# Fitting a nanobody to a DUF2795 protein

The target is a DUF2795 domain-containing protein from Haloferacales, possibly just one domain of it.

Target sequence: MTEEIKLSRLETELETPSYPADREDLSRTYAGTTVLYADGEEDLGELIDRVPQSTFEDPEDLFLAVQNALPIEAVGEPGQSDGDA

Starting nanobody (VHH): QVQLQESGGGLVQPGGSLRLSCAASGRKFSRYDLGWFRQAPGKGREFVASISGDGSLTDYTDSVKGRFTISRDNAKNTMYLQMNNLKPEDTATYYCARLIVFSYPYLEEYYIHWGQGTQVTVSS

Computed backbone of the complex, before any changes:
């Protein structure tokens, strides 16, 4: 299904698949789904392909990984990865 | 889904202080960037302050710098907004929410899991 989704809807959209799931399967599932930014857009399948993790135990794990892969641009104080790794 | 709930609002005189709290349910609180927005009557929501998951990075809208301090206690799953030297223009409903893109904290569309809001009224 081809769809455009806002970032505010992304977490809910990522709850649809069954978990645990592999990155490759999720990337294929979401190919053609467009994530809308305030000033751009990106294919969700390609975004998922960029995350370092190969498997995801639940939707929140995937969402946090994807969140860390989003474009980040400094606005006065630069953003940092909020992972503890 | 994480749920956020604000508390600590009230009626205060100009120059007074309040501390707002934002309590979170659920796991992984220390991994969530968070922020505060406010909405005055007849206006849209506006950004107030944001804080990174580990608390090391903060941002503020210009009109509150030096008066408001955002903080978090990850052991208690709670974020705070200390508001000092309050002015009538600070009167609003204050909301906490989870910030998805820390570099763009002013954009309302980059927040999810909005709380119900807590009213702050600076007397007049």
């Amino acid at each position: 299904m081809t769809e455009e989704i806002k970032l505010s809807r992304l977490e809910t959209e990522l709850e649809t698949p069954s978990y645990p799931a592999d990155r490759e399967d999720l990337s294929r599932t979401y190919a053609g789904t467009t994530v809308l930014y305030a000033d751009g857009e990106e294919d969700l399948g390609e975004l998922i392909d960029r995350v370092p993790q190969s498997t995801f135990e639940d939707p929140e794990d995937l969402f946090l990984a994807v969140q860390n892969a989003l474009p980040i641009e400094a606005v006065g104080e630069p953003g940092q990865s909020d992972g503890d790794a | 889904q994480v749920q956020l709930q604000e508390s600590g609002g009230g009626l205060v005189q100009p120059g007074g202080s309040l501390r707002l709290s934002c309590a979170a349910s659920g796991r992984k609180f220390s991994r969530y960037d968070l922020g505060w927005f406010r909405q005055a009557p007849g206006k849209g929501r506006e950004f107030v302050a944001s804080i990174s998951g580990d608390g090391s990075l903060t941002d503020y809208t210009d009109s509150v710098k030096g008066r408001f301090t955002i903080s978090r206690d990850n052991a208690k799953n709670t974020m705070y907004l200390q508001m000092n030297n309050l002015k009538p223009e600070d009167t609003a409903t204050y909301y906490c929410a989870r910030l998805i893109v820390f570099s763009y904290p002013y954009l309302e569309e980059y927040y999810i899991h909005w709380g119900q809001g807590t009213q702050v009224t600076v007397s007049s």

The site on the target offers acidic side chains (E11, D39, E57, D58, E60, D61) alongside largely nonpolar ones: helical L7, F63 and L64, strand residue Y37, and loop residues A38, L70, P71 and I72.

Each trial mutates the best design so far, and numbering is sequential along each chain. All structures and outcomes are computed, not measured.

## Trial 1

Problem: The starting nanobody has no reliable modelled placement, so its contacts are unknown. What does D59T/I100V, in CDR2 and CDR3, do?

Solution: The pair is disfavored by the calculation. Placement remains uncertain, leaving no contacts to explain why, and the starting design stays.

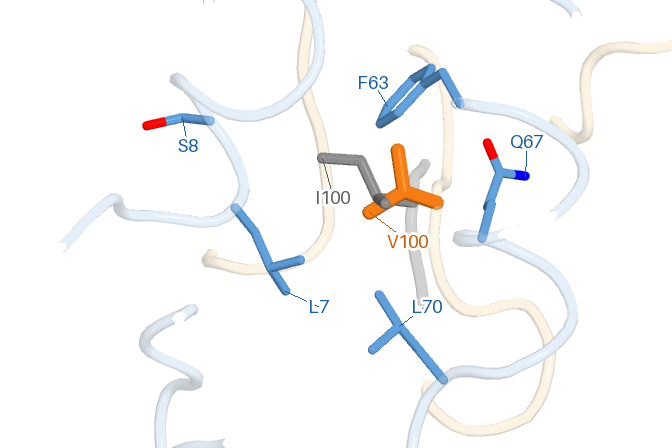
Binder I100V near target L7, F63 and L70, with the old side chain gray, the new one orange and target residues blue. These views use one predicted model apiece and draw its polar contacts as dashes; the text counts only contacts that most of the models share.

## Trial 2

Problem: Still without contacts for guidance, what do you expect from K28R/S103M, in CDR1 and CDR3?

Solution: The pair is predicted to be helpful and is carried forward. The nanobody now settles into place, with R28 forming a salt bridge to target D58 and lying against E60 and L64. Binder M103 makes no consistent contact. Arginine's broad charged tip may suit this acidic patch better than lysine's, though neither mutation is tested alone.

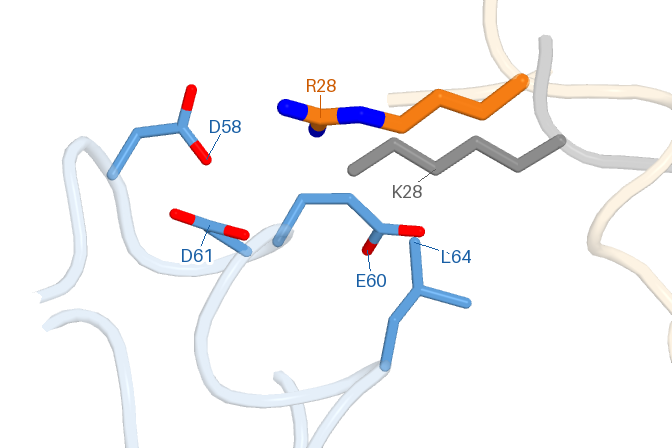
Binder K28R beside target D58, E60, D61 and L64.

## Trial 3

Problem: Binder I100 rests on target L7 and F63. How does I100G fare?

Solution: It is predicted to destabilize the complex greatly and is dropped. No dependable placement remains. Glycine probably uncovers the hydrophobic patch and loosens CDR3.

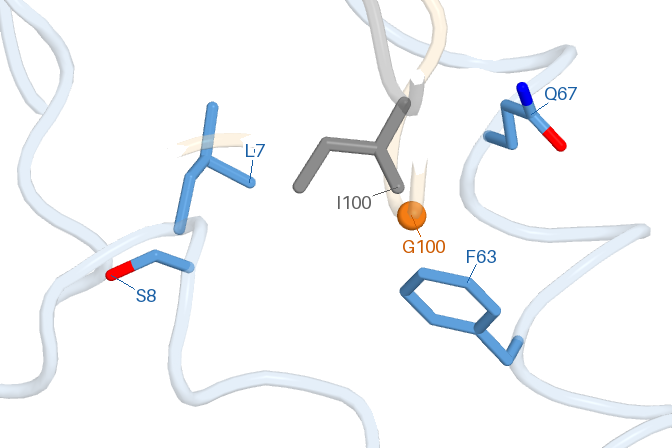
Binder I100G near target L7, S8, F63 and Q67.

## Trial 4

Problem: In CDR3, V101 only grazes target L7 and L70. What follows from V101Y?

Solution: The calculation strongly favors it, and it is kept. Y101 presses against target L7, Y37 and L70 and hydrogen-bonds to the P71 backbone. The nanobody shifts: its R27 and R28 gain salt bridges to target E57, and R28 meets target D61. Tyrosine likely fills space that valine leaves empty while adding a polar anchor.

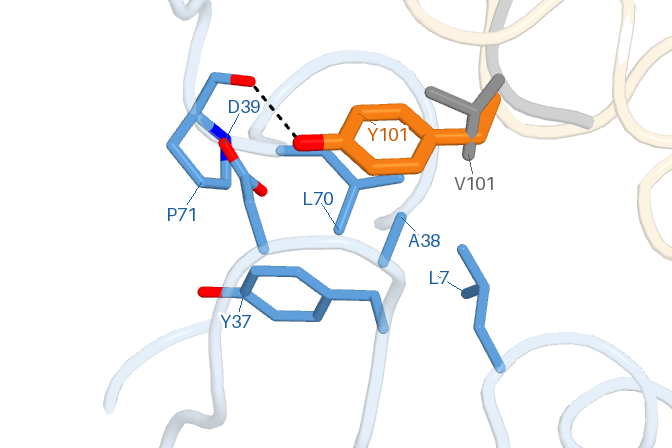
Binder V101Y among target L7, Y37, L70 and P71.

## Trial 5

Problem: Binder R28 pairs with target E57 and D58, while binder Y101 covers target L7, Y37 and L70. What about R28T/Y101H?

Solution: This variant is far less likely to bind, by the model, and is set aside. Its placement becomes uncertain. Lost charge at 28 and a smaller, more polar ring at 101 could both contribute.

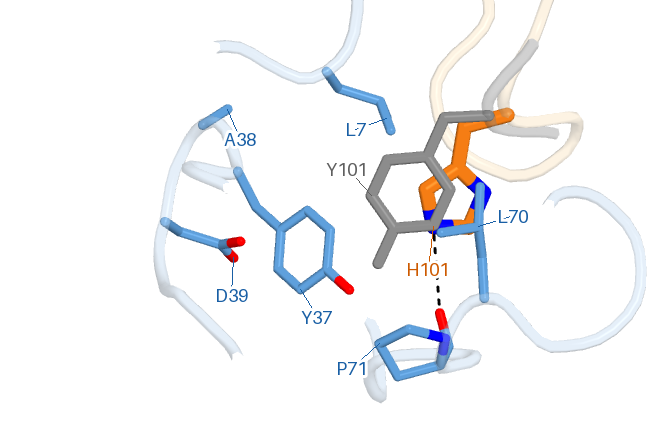
Binder Y101H among target L7, Y37, L70 and P71.

## Trial 6

Problem: Besides its salt bridges, binder R28 lies along target E60, D61 and L64. What does R28M do?

Solution: The mutant is expected to be a weaker binder, so arginine stays. M28 still touches target E60 and L64 but forms no salt bridges. Binder R27 also loses target E57, and binder I100 loses target Q67. A long neutral chain apparently replaces only part of what arginine offers.

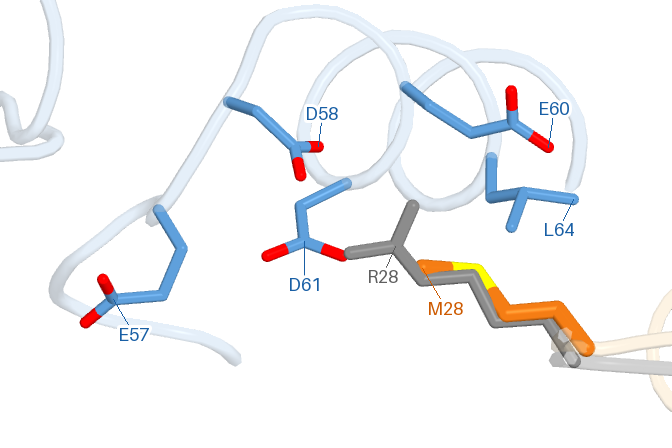
Binder R28M beside target E57, D58, E60 and L64.

## Trial 7

Problem: In CDR3, Y110 touches target L7 and A38 and hydrogen-bonds to the A38 backbone. How does R28G/Y101D/Y110N, which also changes the salt-bridging arginine and the ring against target L70, turn out?

Solution: It is predicted to be very harmful and is discarded. The model cannot place it reliably. Losing two rings and a positive charge, while adding an acid near an acidic surface, offers several inseparable explanations.

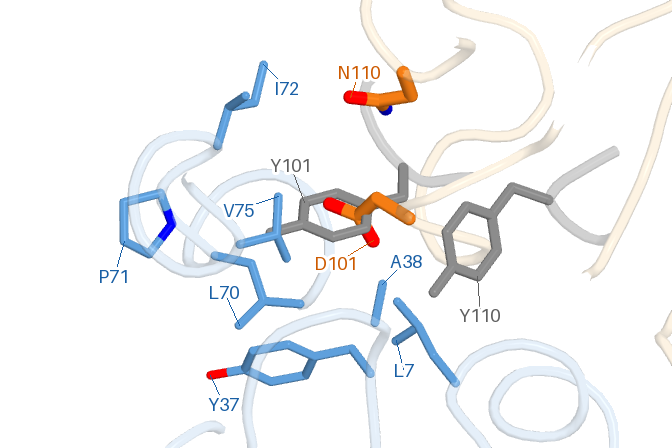
Binder Y101D/Y110N near target L7, Y37, A38 and L70.

## Trial 8

Problem: Binder Y101 combines hydrophobic contacts with a hydrogen bond to the target P71 backbone. What happens with Y101I?

Solution: The calculation strongly disfavors it, so tyrosine remains. I101 touches target L7, L70 and V75 but loses Y37 and the hydrogen bond. The nanobody shifts, gaining contacts that include a salt bridge from its R98 to target E11, while its R27 and Y104 lose partners. Hydrophobicity alone seems insufficient here.

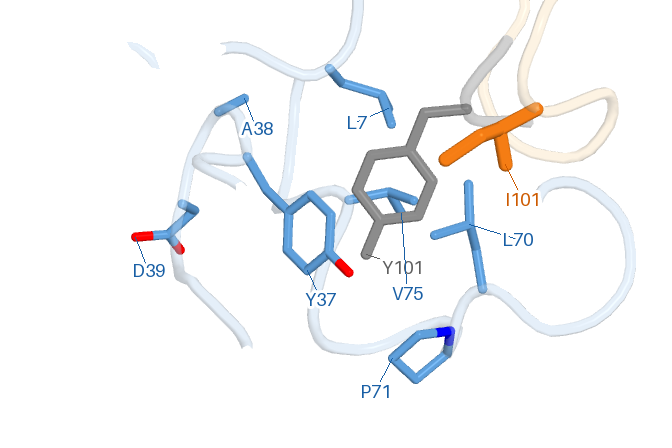
Binder Y101I among target L7, Y37, L70 and V75.

## Trial 9

Problem: In CDR1, Y32 hydrogen-bonds to target E60 and leans on L64. In CDR3, L107 brushes target A38, and Y110 holds target L7 and A38. What does Y32H/L107Y/Y110I bring?

Solution: A much weaker binder is expected, and the mutations are dropped. No trustworthy placement emerges. Removing two hydrogen-bonding tyrosines is a plausible cause, although no mutation is isolated.

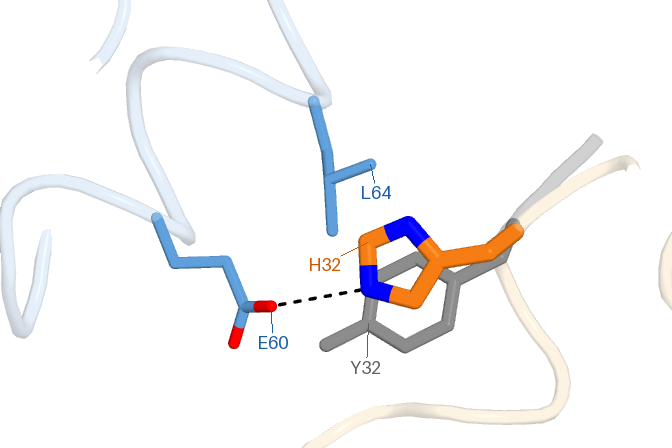
Binder Y32H beside target E60 and L64.

## Trial 10

Problem: Return to binder Y101, against target L7, Y37, L70 and P71. How does Y101L compare?

Solution: It is predicted to destabilize the complex severely and is not kept. Leucine retains only target L7 and L70, and binder R28 loses target E57 and D61. Like isoleucine and valine, it probably lacks the reach that tyrosine's ring and hydroxyl provide.

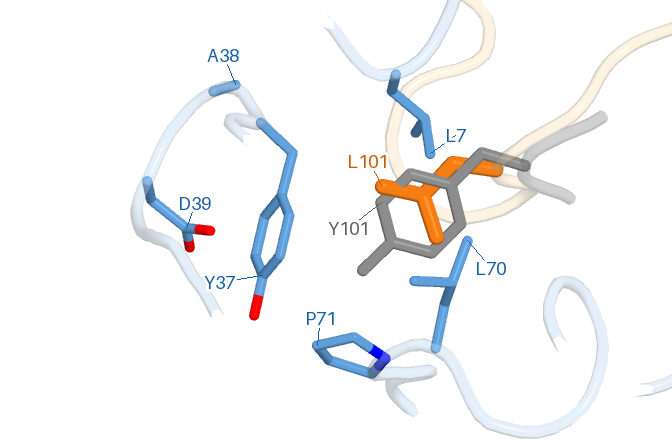
Binder Y101L among target L7, Y37, L70 and P71.

## Trial 11

Problem: Binder Y32 meets target E60 and L64, binder Y101 occupies the patch around target L7, and CDR3's Y106 has no regular partner. What about Y32R/Y101H/Y106V?

Solution: By the model, binding becomes far less likely, and the trio is rejected. With placement uncertain, contacts cannot explain this, but extra positive charge evidently does not rescue the combination.

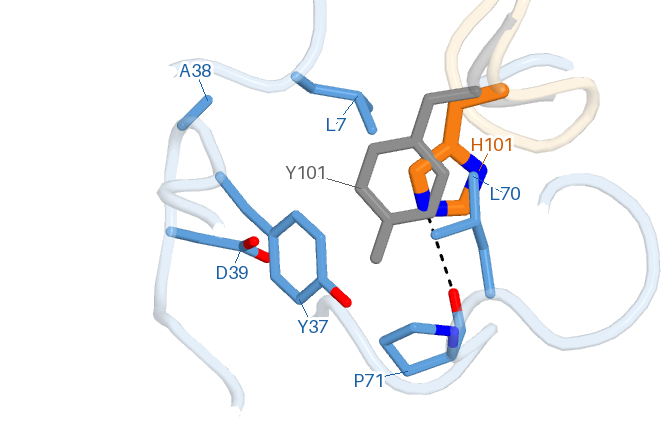
Binder Y101H near target L7, Y37, D39 and L70.

## Trial 12

Problem: In CDR1, D33 makes no lasting target contact. What does D33Y do?

Solution: It is predicted to stabilize the complex and is adopted. Y33 reaches target Q67 and I72 and hydrogen-bonds to N68. Binder R28 adds a salt bridge to target E60, and binder R31 gains hydrogen bonds to target D61 and Q67. In exchange, binder R98 and I100 lose target Q67, and binder Y101 loses its bond to target P71. New packing and one fewer negative charge may both help.

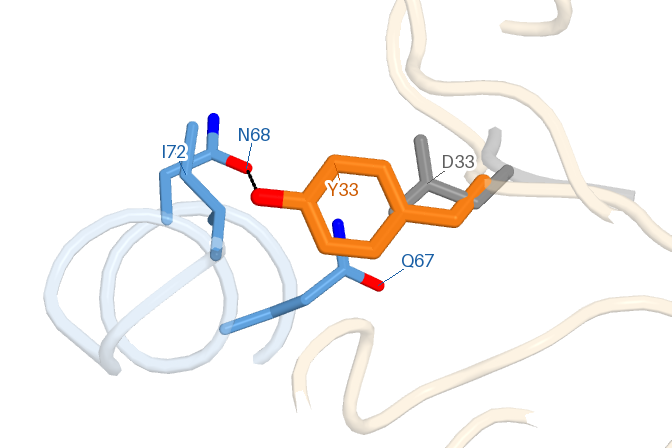
Binder D33Y beside target Q67, N68 and I72.

## Trial 13

Problem: Binder R28 now pairs with target E57, D58 and E60, and binder Y101 supplements its packing with a hydrogen bond to target D39. How does R28Y/Y101L fare?

Solution: The pair is strongly disfavored by the calculation and is abandoned. Packing largely survives, but three salt bridges give way to a hydrogen bond with target D58, and the D39 bond disappears. Binder M103 and Y104 also lose target V75. The lost polar interactions probably matter.

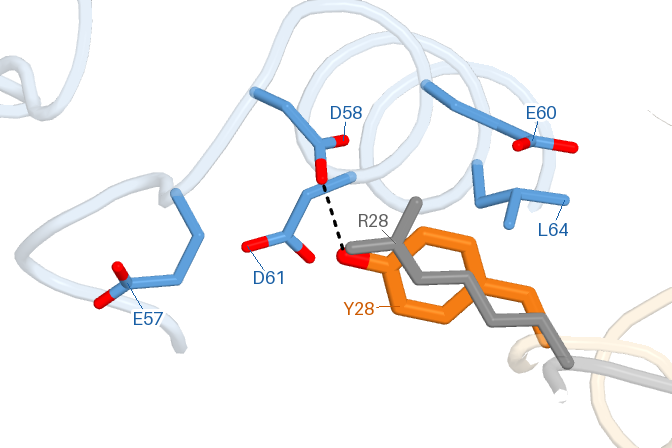
Binder R28Y beside target E57, D58, E60 and L64.

## Trial 14

Problem: In CDR3, F102 sits against target I72. What is the effect of F102W?

Solution: It is predicted to be harmful, so phenylalanine stays. W102 keeps target I72 and hydrogen-bonds to its backbone. Binder M103 also reaches I72 but loses a backbone hydrogen bond with target V75, perhaps because the larger ring displaces the loop.

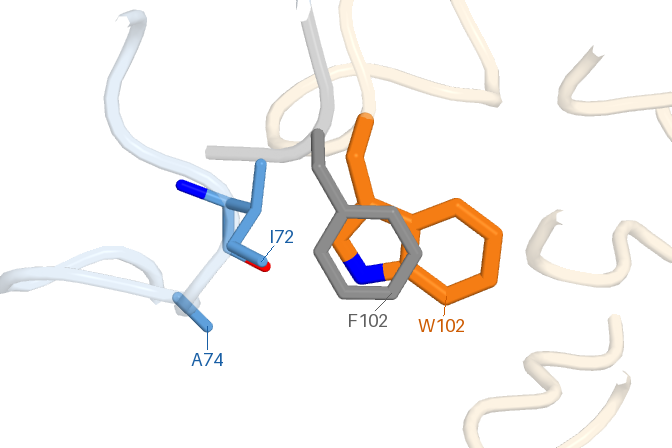
Binder F102W near target I72 and A74.

## Trial 15

Problem: CDR2's G53 has no persistent partner, binder F102 touches target I72, and CDR3's Y104 covers target A38, D39 and V75. What about G53S/F102W/Y104S?

Solution: The calculation favors the trio, and all three are kept. S53 finds no regular partner, W102 rests on target I72, and S104 only skims target A38. Binder M103 again trades target V75 for I72, while binder Y33 loses target N68 and I72. These contacts do not explain the gain. Since F102W alone is disfavored, one or both serines presumably matter.

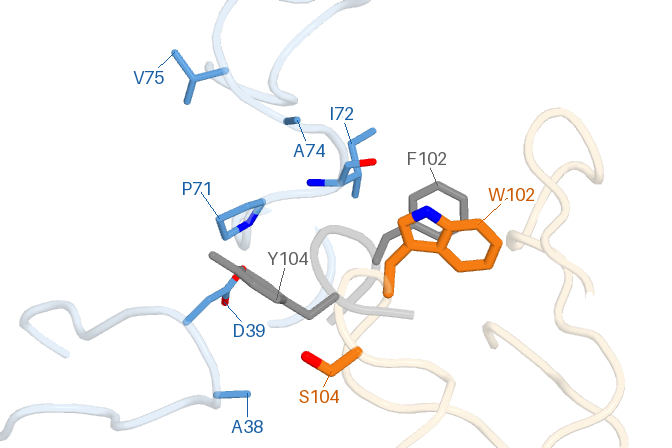
Binder F102W/Y104S near target A38, D39, I72 and V75.

## Trial 16

Problem: Binder R28 holds target E57, D58 and E60, binder Y101 bonds to target D39, and binder M103 lies along target P71, I72 and E73. What does R28Y/Y101L/M103I do?

Solution: The variant is expected to be a much weaker binder and is dropped. I103 keeps methionine's partners and adds target D39, but Y28 forms no salt bridges and L101 loses D39. Binder R98 exchanges target E11 for F63, L64 and Q67. The resemblance to trial 13 suggests that R28Y/Y101L is largely responsible.

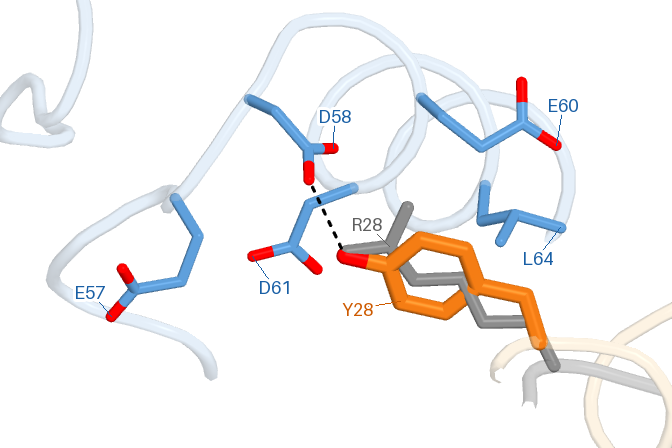
Binder R28Y near target E57, D58, E60 and D61.

## The resulting design

The best design overall comes from trial 15 and carries K28R/D33Y/G53S/V101Y/F102W/S103M/Y104S. It is far more likely to bind than the start, by the model, and its interface is confidently predicted.

Final sequence: QVQLQESGGGLVQPGGSLRLSCAASGRRFSRYYLGWFRQAPGKGREFVASISSDGSLTDYTDSVKGRFTISRDNAKNTMYLQMNNLKPEDTATYYCARLIYWMSPYLEEYYIHWGQGTQVTVSS

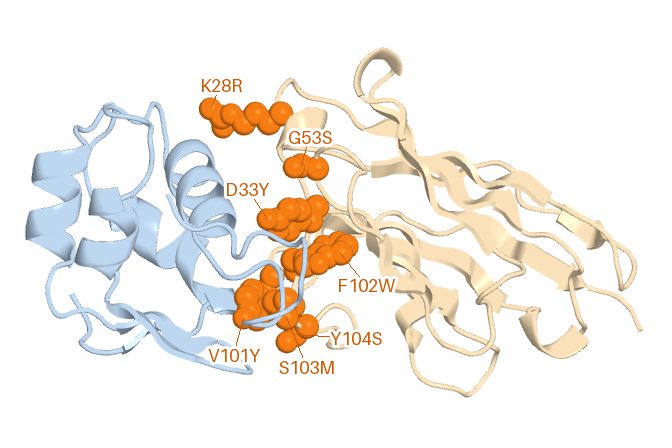
The final complex, with the target pale blue, the binder pale orange and side chains that differ from the start as orange spheres.

## What this target wants

The predictions favor a positively charged CDR1 facing the target's acidic patch. Binder R28 engages target E57, D58 and E60, flanked by binder R27 and R31. Tyrosines at 32 and 33 add contacts with target E60, L64 and Q67.

In CDR3, they favor hydrophobic cover for target L7: isoleucine at 100, tyrosine at 110 and especially tyrosine at 101, which both packs and hydrogen-bonds. Binder W102 and M103 cover the target loop around I72, while binder R98 pairs with target E11 and E60.

The calculations argue against a neutral residue at 28, glycine at 100 and aliphatic side chains at 101. Replacing binder Y32 or Y110 also looks risky, though that evidence comes only from combined mutations.